# Variants of a minibinder against Bacteroidota RNA polymerase

The target is RNA polymerase from Bacteroidota, possibly a single domain of it.

Target sequence: MTVFNEIYFEALFHKFYDQVYSLFLKKTGSEDTAKDLAQLTFIKLWEYRERFSFELPELLQLNRKAKQVFIDWLRKEAHLRKLAEEIKATSTTETITKLELTDTIKKGLERLPPTRKKVFSMAYVEGFSHKEIASKLGISVKTVDAHVMNALKDLRKYLAFLTILGFISK

Starting binder sequence: MSELERDLSEGKTPFERLEALKAYVKRTFGRDFDEALDEAGEADGLPPPMAASLNEFLDFLSQ

Structure prediction before any mutation:
């Protein structure tokens, strides 16, 4: 019985990475962005591997994931641009400096539920206290604490996954 | 040239063209694109006419 395990995933990555990268380079015109989206496509494939069919063409399923990744990226980038505008309107230079998250952490944030992502961004990027976030969002401080803690846990899971692939520990 | 393709040509950036797609979907299908995509779970889960519009958008960006 064929199983989508780490060995199969690594083989699939080596087989198709260049094709996926080239697709995104053509769409974005940026090597850095294309590399990020290609890596995210394989992360998404791994995350949803239980839905993978060994009876369908591998490239067909990978292209479906790449399509989803590209659309989500455009939507996320539009939201991040809007968030940056809101931060500039309400924040100091120190808070703006916190927007310089590594691309790896930025990608990990895209995997979070919307509310958890927003709370984490307000705490980490904008520098708001948990009490201020609670007031602004109309939720308890305990709920804000939970969102931040769970966001960090989710990010650590994704970073550990990328470490297995050798993307970030080198 | 389709109506969507004409609308996309007015945009100068992928983000402006994304807004054109959203406006087209709202005008043509009466739906919020972000909501429809979230309900579908993935692009291939969209109603066929809307999925076709999304594919036209993606092809346009590859030119």
């Amino acid at each position: 019985m064929t199983v989508f395990n780490e060995i199969y995933f690594e083989a699939l990555f080596h087989k198709f990475y260049d094709q996926v990268y080239s697709l995104f380079l053509k769409k974005t015109g940026s090597e850095d962005t294309a590399k990020d989206l290609a890596q995210l496509t394989f992360i998404k494939l791994w995350e949803y591997r239980e839905r993978f069919s060994f009876e369908l063409p591998e490239l067909l399923q990978l292209n479906r994931k790449a399509k989803q990744v590209f659309i989500d990226w455009l939507r996320k980038e539009a939201h991040l641009r809007k968030l940056a505008e809101e931060i500039k309107a309400t924040s100091t230079t120190e808070t703006i400096t916190k927007l310089e998250l590594t691309d790896t952490i930025k990608k990990g944030l895209e995997r979070l539920p919307p509310t958890r992502k927003k709370v984490f961004s307000m705490a980490y990027v904008e520098g708001f206290s948990h009490k201020e976030i609670a007031s602004k969002l109309g939720i308890s401080v305990k709920t804000v604490d939970a969102h931040v803690m769970n966001a960090l846990k989710d990010l650590r899971k994704y970073l550990a996954f990328l470490t297995i692939l050798g993307f970030i520990s080198k | 040239m389709s109506e969507l393709e004409r609308d996309l040509s007015e945009g100068k950036t992928p983000f402006e063209r994304l807004e054109a797609l959203k406006a087209y979907v709202k005008r043509t299908f009466g739906r919020d694109f972000d909501e429809a995509l979230d309900e579908a779970g993935e692009a291939d889960g969209l109603p066929p006419p809307m999925a076709a519009s999304l594919n036209e958008f993606l092809d346009f960006l590859s030119q």

All structures and binding outcomes described here are predicted by computation, and none is measured.

Round 1. L37→D + A43→I alters helix 3 and the following loop of the starting binder, which has no reliable pose and thus no assignable contacts. The pair is predicted to be unfavorable for binding. The variant also lacks a dependable pose, so neither change can be singled out.

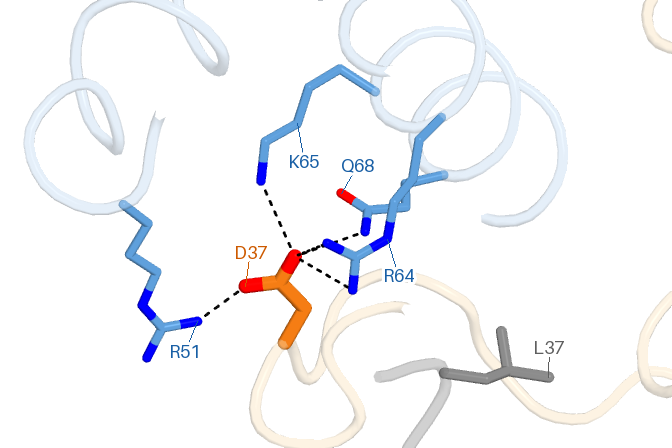
L37→D near target R51, R64, K65 and Q68, with the old binder overlaid on the new pose (old side chain gray, new orange, target residues blue). Throughout, dashed lines are the polar contacts of just the one model drawn; the text goes by what most predictions agree on, which may be fewer bonds.

Round 2. D34→K reverses a charge in binder helix 3, at a position with no defined partner. With this change, the binder is expected to bind less strongly. Its placement stays uncertain, leaving no contacts to explain why.

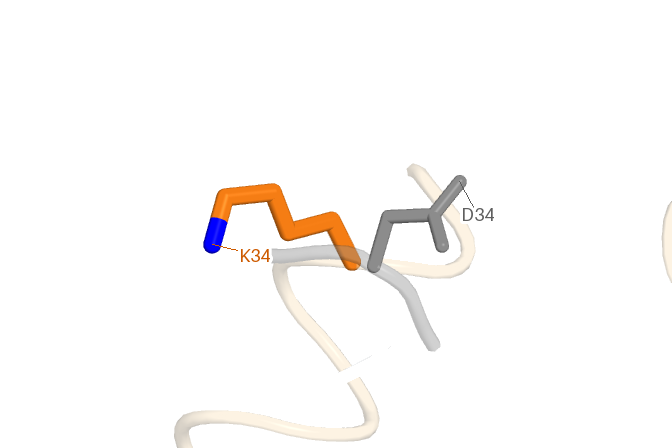
D34→K, with the old binder overlaid on the new pose and no target residue close enough to draw.

Round 3. S62→N replaces a helix 4 serine, likewise without assigned contacts. The variant probably binds worse, according to the prediction. No trustworthy interface emerges to supply a reason.

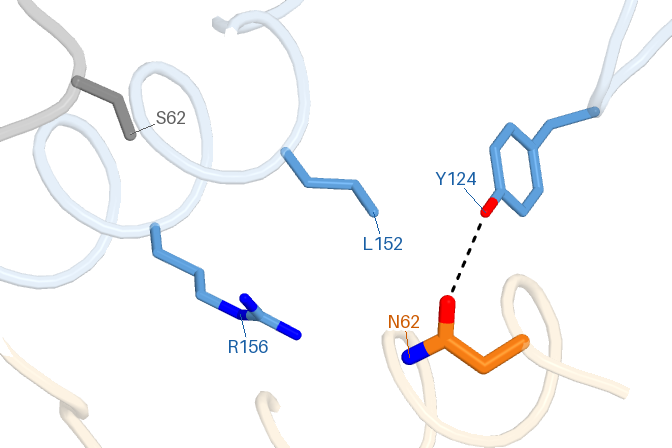
S62→N near target Y124, L152 and R156, with the old binder overlaid on the new pose.

Round 4. L58→K puts a charge in place of a helix 4 leucine whose partners are undefined. Predicted binding strength shrinks. Losing hydrophobic surface may matter, but the pose is too uncertain to tell.

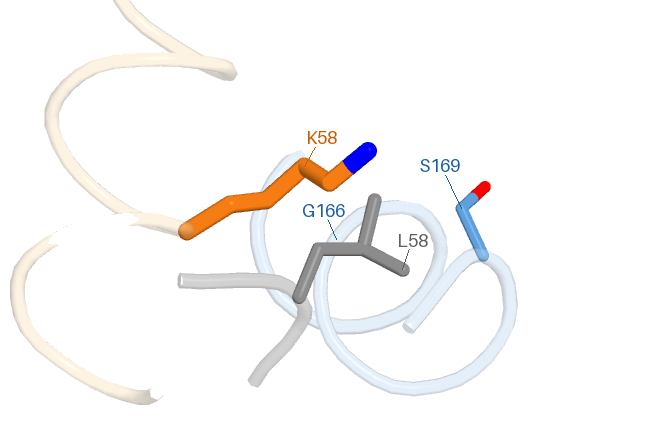
L58→K near target G166 and S169, with the old binder overlaid on the new pose.

Round 5. L37→F + D44→T enlarges a helix 3 residue and removes a loop charge, neither with established contacts. Computed binding deteriorates. The complex is again poorly defined, and the starting design remains the incumbent.

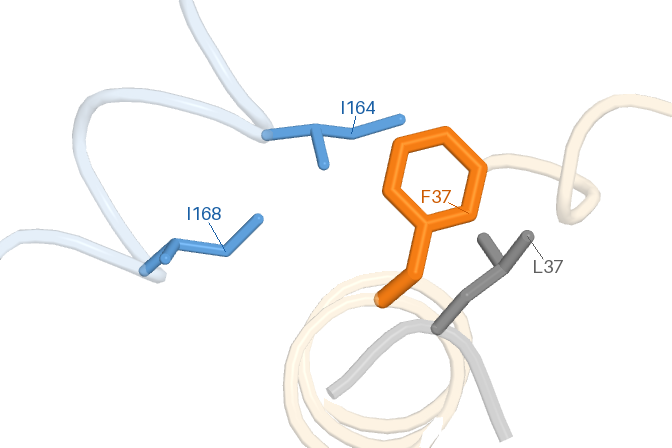
L37→F near target I164 and I168, with the old binder overlaid on the new pose.

Round 6. A43→P replaces an alanine with no assigned partner in the loop between binder helices 3 and 4. The variant is kept as the incumbent, with far better predicted binding. A well-defined pose appears, in which P43 rests against target K67 and Q68. Proline restricts the backbone, so it may hold the loop in a shape that fits the target helix while offering a compact nonpolar ring.

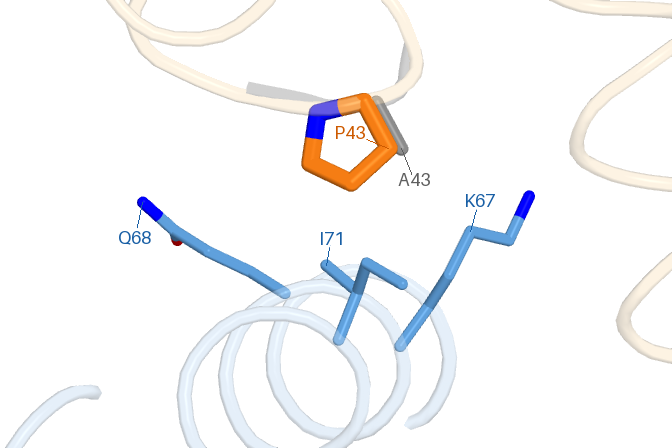
A43→P with target K67, Q68 and I71.

Round 7. L18→I reshapes a helix 2 leucine that lies against target L74 and R75. The modelled effect is strongly unfavorable. The binder can no longer be placed with confidence. Isoleucine branches closer to the backbone, which may fit this helical site poorly.

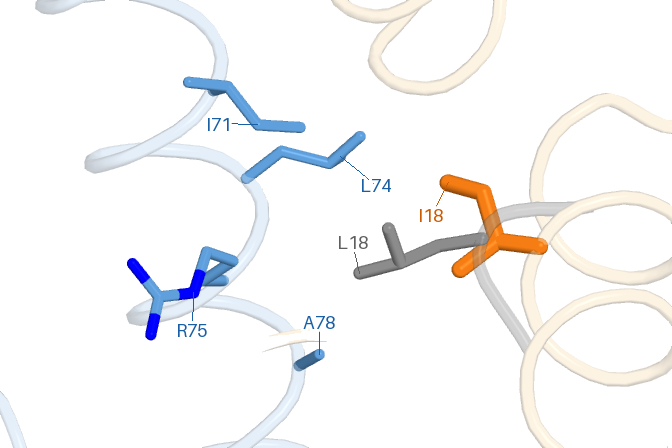
L18→I laid onto the earlier pose, with target I71, L74, R75 and A78.

Round 8. L58→W enlarges a helix 4 residue that contacts target K67 and F70 and makes a backbone hydrogen bond to target K27. So changed, the binder is predicted to bind more strongly and becomes the incumbent. W58 retains these interactions and adds packing against target L23 and K27, suggesting that the broad indole usefully spans two target helices. Elsewhere, binder P14 meets target L74, and binder F57 gains contact with target I71 as binder L37 loses it.

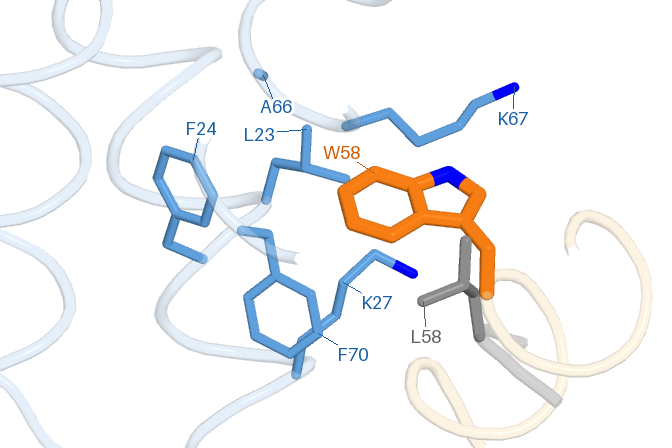
L58→W with target L23, F24, K27, A66, K67 and F70.

Round 9. G41→Y adds an aromatic side chain to a loop position that forms a backbone hydrogen bond with target Q68. The prediction is that the variant probably binds far worse. No reliable pose survives. The loop may need glycine's conformational freedom, or may simply lack room for a ring.

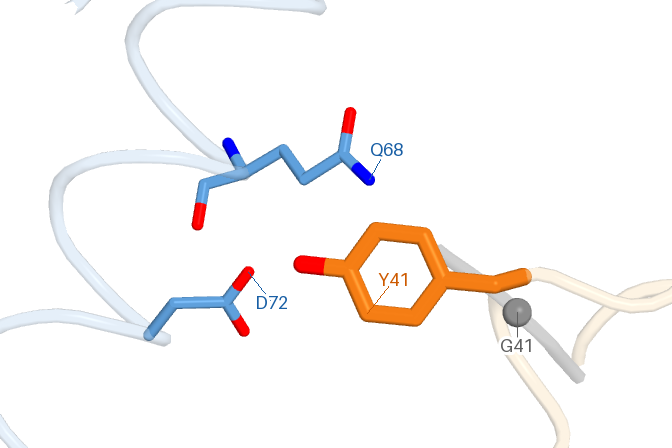
G41→Y laid onto the earlier pose, with target Q68 and D72.

Round 10. P14→V replaces a proline early in binder helix 2 that touches target L74. Computed binding strength grows, and the variant becomes the incumbent. V14 touches the same leucine, while binder E42 gains contact with target Q68 and binder L18 loses target R75. Valine may let the helix settle differently, although the contacts do not clearly explain the gain.

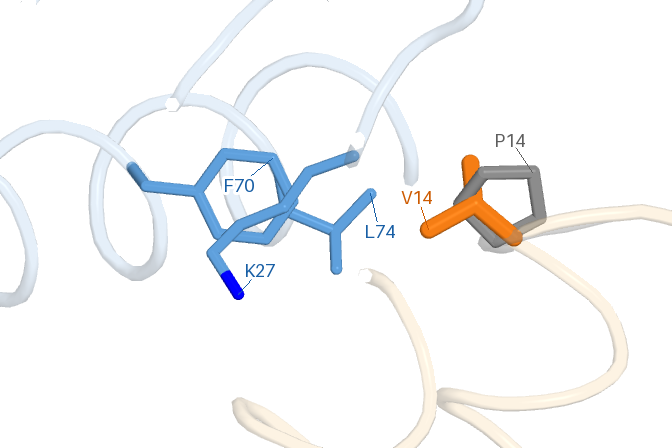
P14→V with target K27, F70 and L74.

Round 11. L54→V shortens a helix 4 side chain that sits against target I71. Predicted binding holds steady, and the incumbent stays. V54 only grazes I71, which gains contact with binder P43 and loses it with binder F57. This redistribution may offset the smaller side chain.

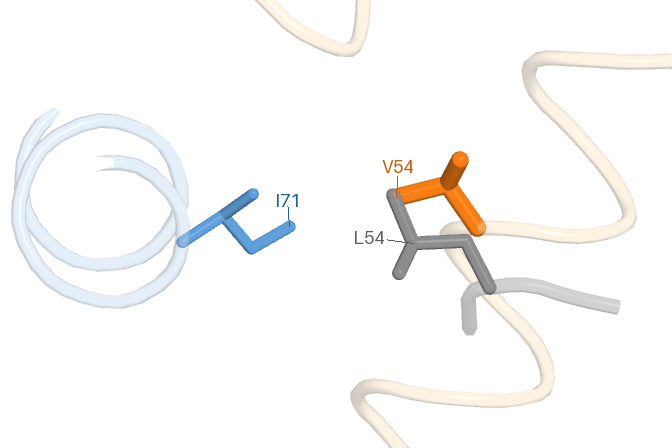
L54→V with target I71.

Round 12. S62→Y replaces the helix 4 serine that hydrogen-bonds to target K27. The variant is dropped, as it is expected to bind worse. Y62 lies against target L23 and K27 but lacks the hydrogen bond, so the added packing seems a poor trade for serine's short polar contact.

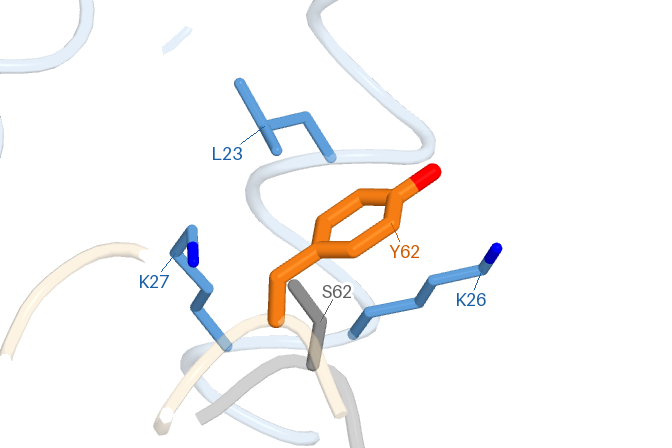
S62→Y with target L23, K26 and K27.

Round 13. P43→D puts a carboxylate where the loop proline meets target K67 and Q68. The change is computed to be highly unfavorable. D43 instead forms a salt bridge with target R51, binder E42 leaves target Q68 to pair with target K65, and binder L61 loses target K27. The loop appears to shift, and the new ion pairs do not seem to make up for its lost packing.

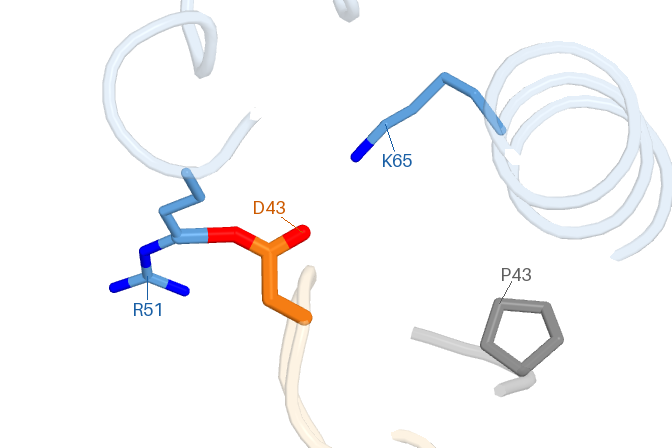
P43→D near target R51 and K65, with the old binder overlaid on the new pose.

Round 14. F15→L + F57→L removes two binder rings: F15 in helix 2 contacts target L74, E77, A78 and R81, and F57 in helix 4 contacts target I71 and L74. With both changes, the binder is predicted to bind much less strongly. Its pose becomes uncertain. Reduced hydrophobic coverage around target L74 is a plausible cause, but this round cannot separate the two changes.

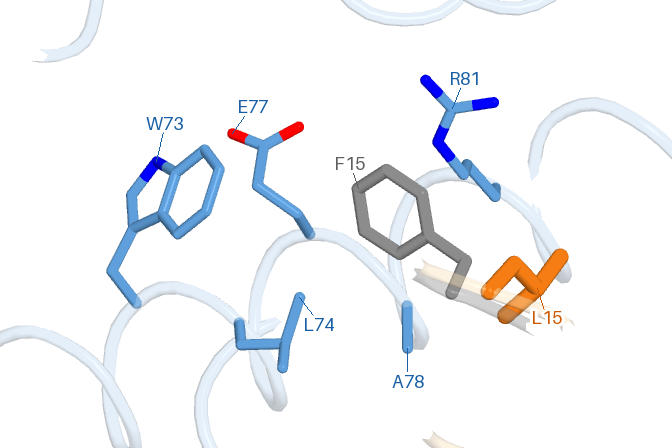
F15→L laid onto the earlier pose, with target W73, L74, E77, A78 and R81.

Round 15. D34→N neutralizes a helix 3 aspartate that leans on target R75 and forms a salt bridge with it. As modelled, the variant probably binds about equally, and it is not carried forward. N34 stays against R75 and hydrogen-bonds to it, including through the backbone. A neutral polar partner thus appears sufficient here.

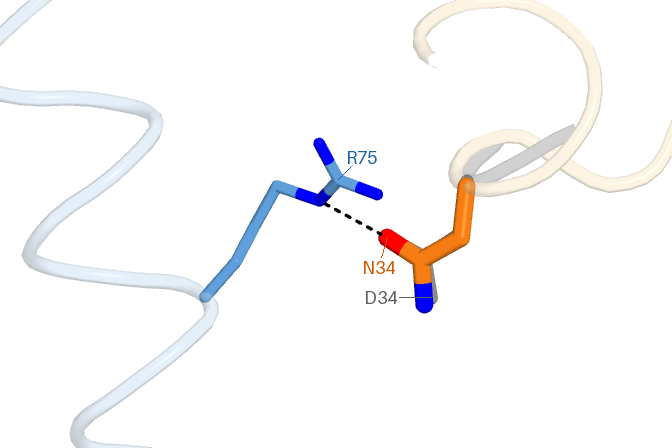
D34→N with target R75.

Round 16. L18→F + L54→V changes the helix 2 leucine touching target L74 and the helix 4 leucine touching target I71. Predicted binding strength grows, and both changes enter the incumbent. F18 reaches target R75 as well as L74, and V54 still contacts I71. Binder F15 trades target A78 for W73, binder F33 meets target I71, and binder E42 forms a salt bridge with target R64. Because L54→V alone is neutral in round 11, F18 is the likelier source of the gain, perhaps because it extends farther than leucine without isoleucine's early branch.

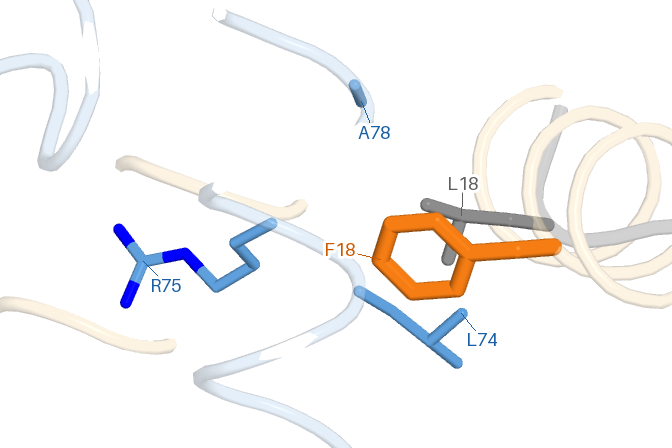
L18→F with target L74, R75 and A78.

Round 17. P43→V replaces the loop proline, which now contacts target K67, Q68 and I71. The change has essentially no predicted effect, so proline stays. V43 keeps these partners and adds a backbone hydrogen bond to Q68, while binder E42 loses its interactions with target R64 and Q68. In this background, another compact nonpolar residue apparently serves as well as proline.

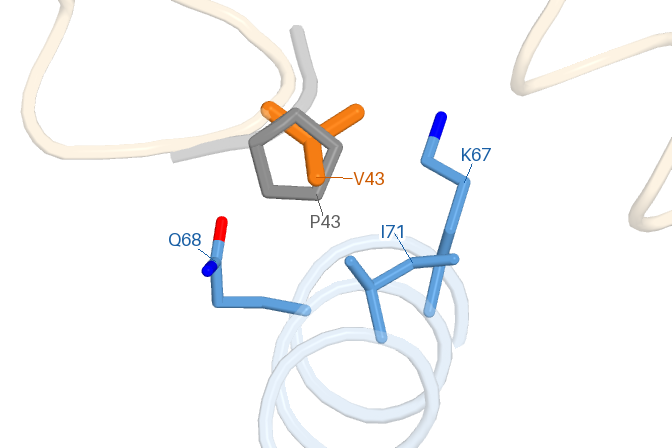
P43→V with target K67, Q68 and I71.

Round 18. F15→E puts an acid in place of the helix 2 ring that touches target W73, L74, E77 and R81. Computed binding shows no real gain or loss, and the incumbent stands. E15 contacts only R81, so the ring's wider packing seems dispensable. This hints that F57→L is the costlier change in round 14, although the backgrounds differ and it is never tested alone.

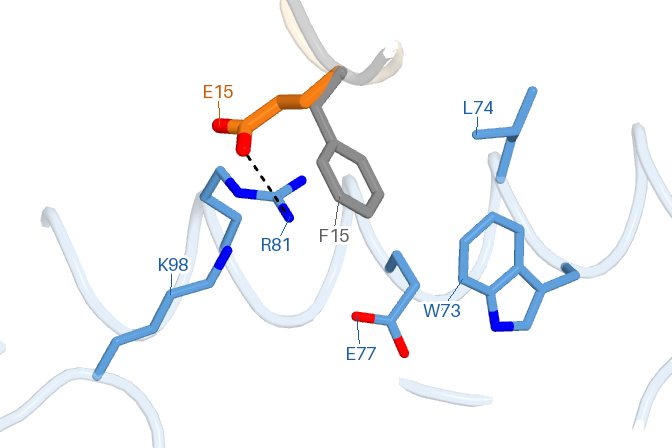
F15→E with target W73, L74, E77, R81 and K98.

The best design overall is that of round 16, which carries P14→V + L18→F + A43→P + L54→V + L58→W. It has a confidently modelled interface and is predicted to bind far better than the start.

Final binder sequence: MSELERDLSEGKTVFERFEALKAYVKRTFGRDFDEALDEAGEPDGLPPPMAASVNEFWDFLSQ

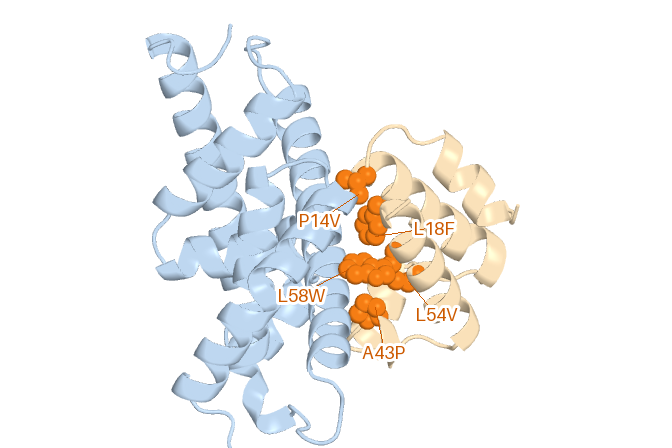
The final complex, with the target pale blue, the binder pale orange and side chains that differ from the start as orange spheres.

The predictions favor a binder that covers the target's helical hydrophobic patch of F70, I71 and L74 and extends to L23 and K27. On the binder, this calls for tryptophan at 58, probably phenylalanine at 18, and valine over proline at 14, with F57 retained over the patch. Position 54 accepts leucine or valine, and position 15 tolerates glutamate. The binder loop does best with proline or valine at 43, against target K67, Q68 and I71, and with glycine kept at 41.

Polar binder residues meet the surrounding positive charges. D34 and D38 pair with target R75, although asparagine also serves at 34. E42 and D44 pair with target R64, D44 also with target K67, and S62 hydrogen-bonds to target K27. The predictions disfavor isoleucine at binder position 18, tyrosine at 41 or 62, aspartate at 43, and leucine at 15 and 57 together.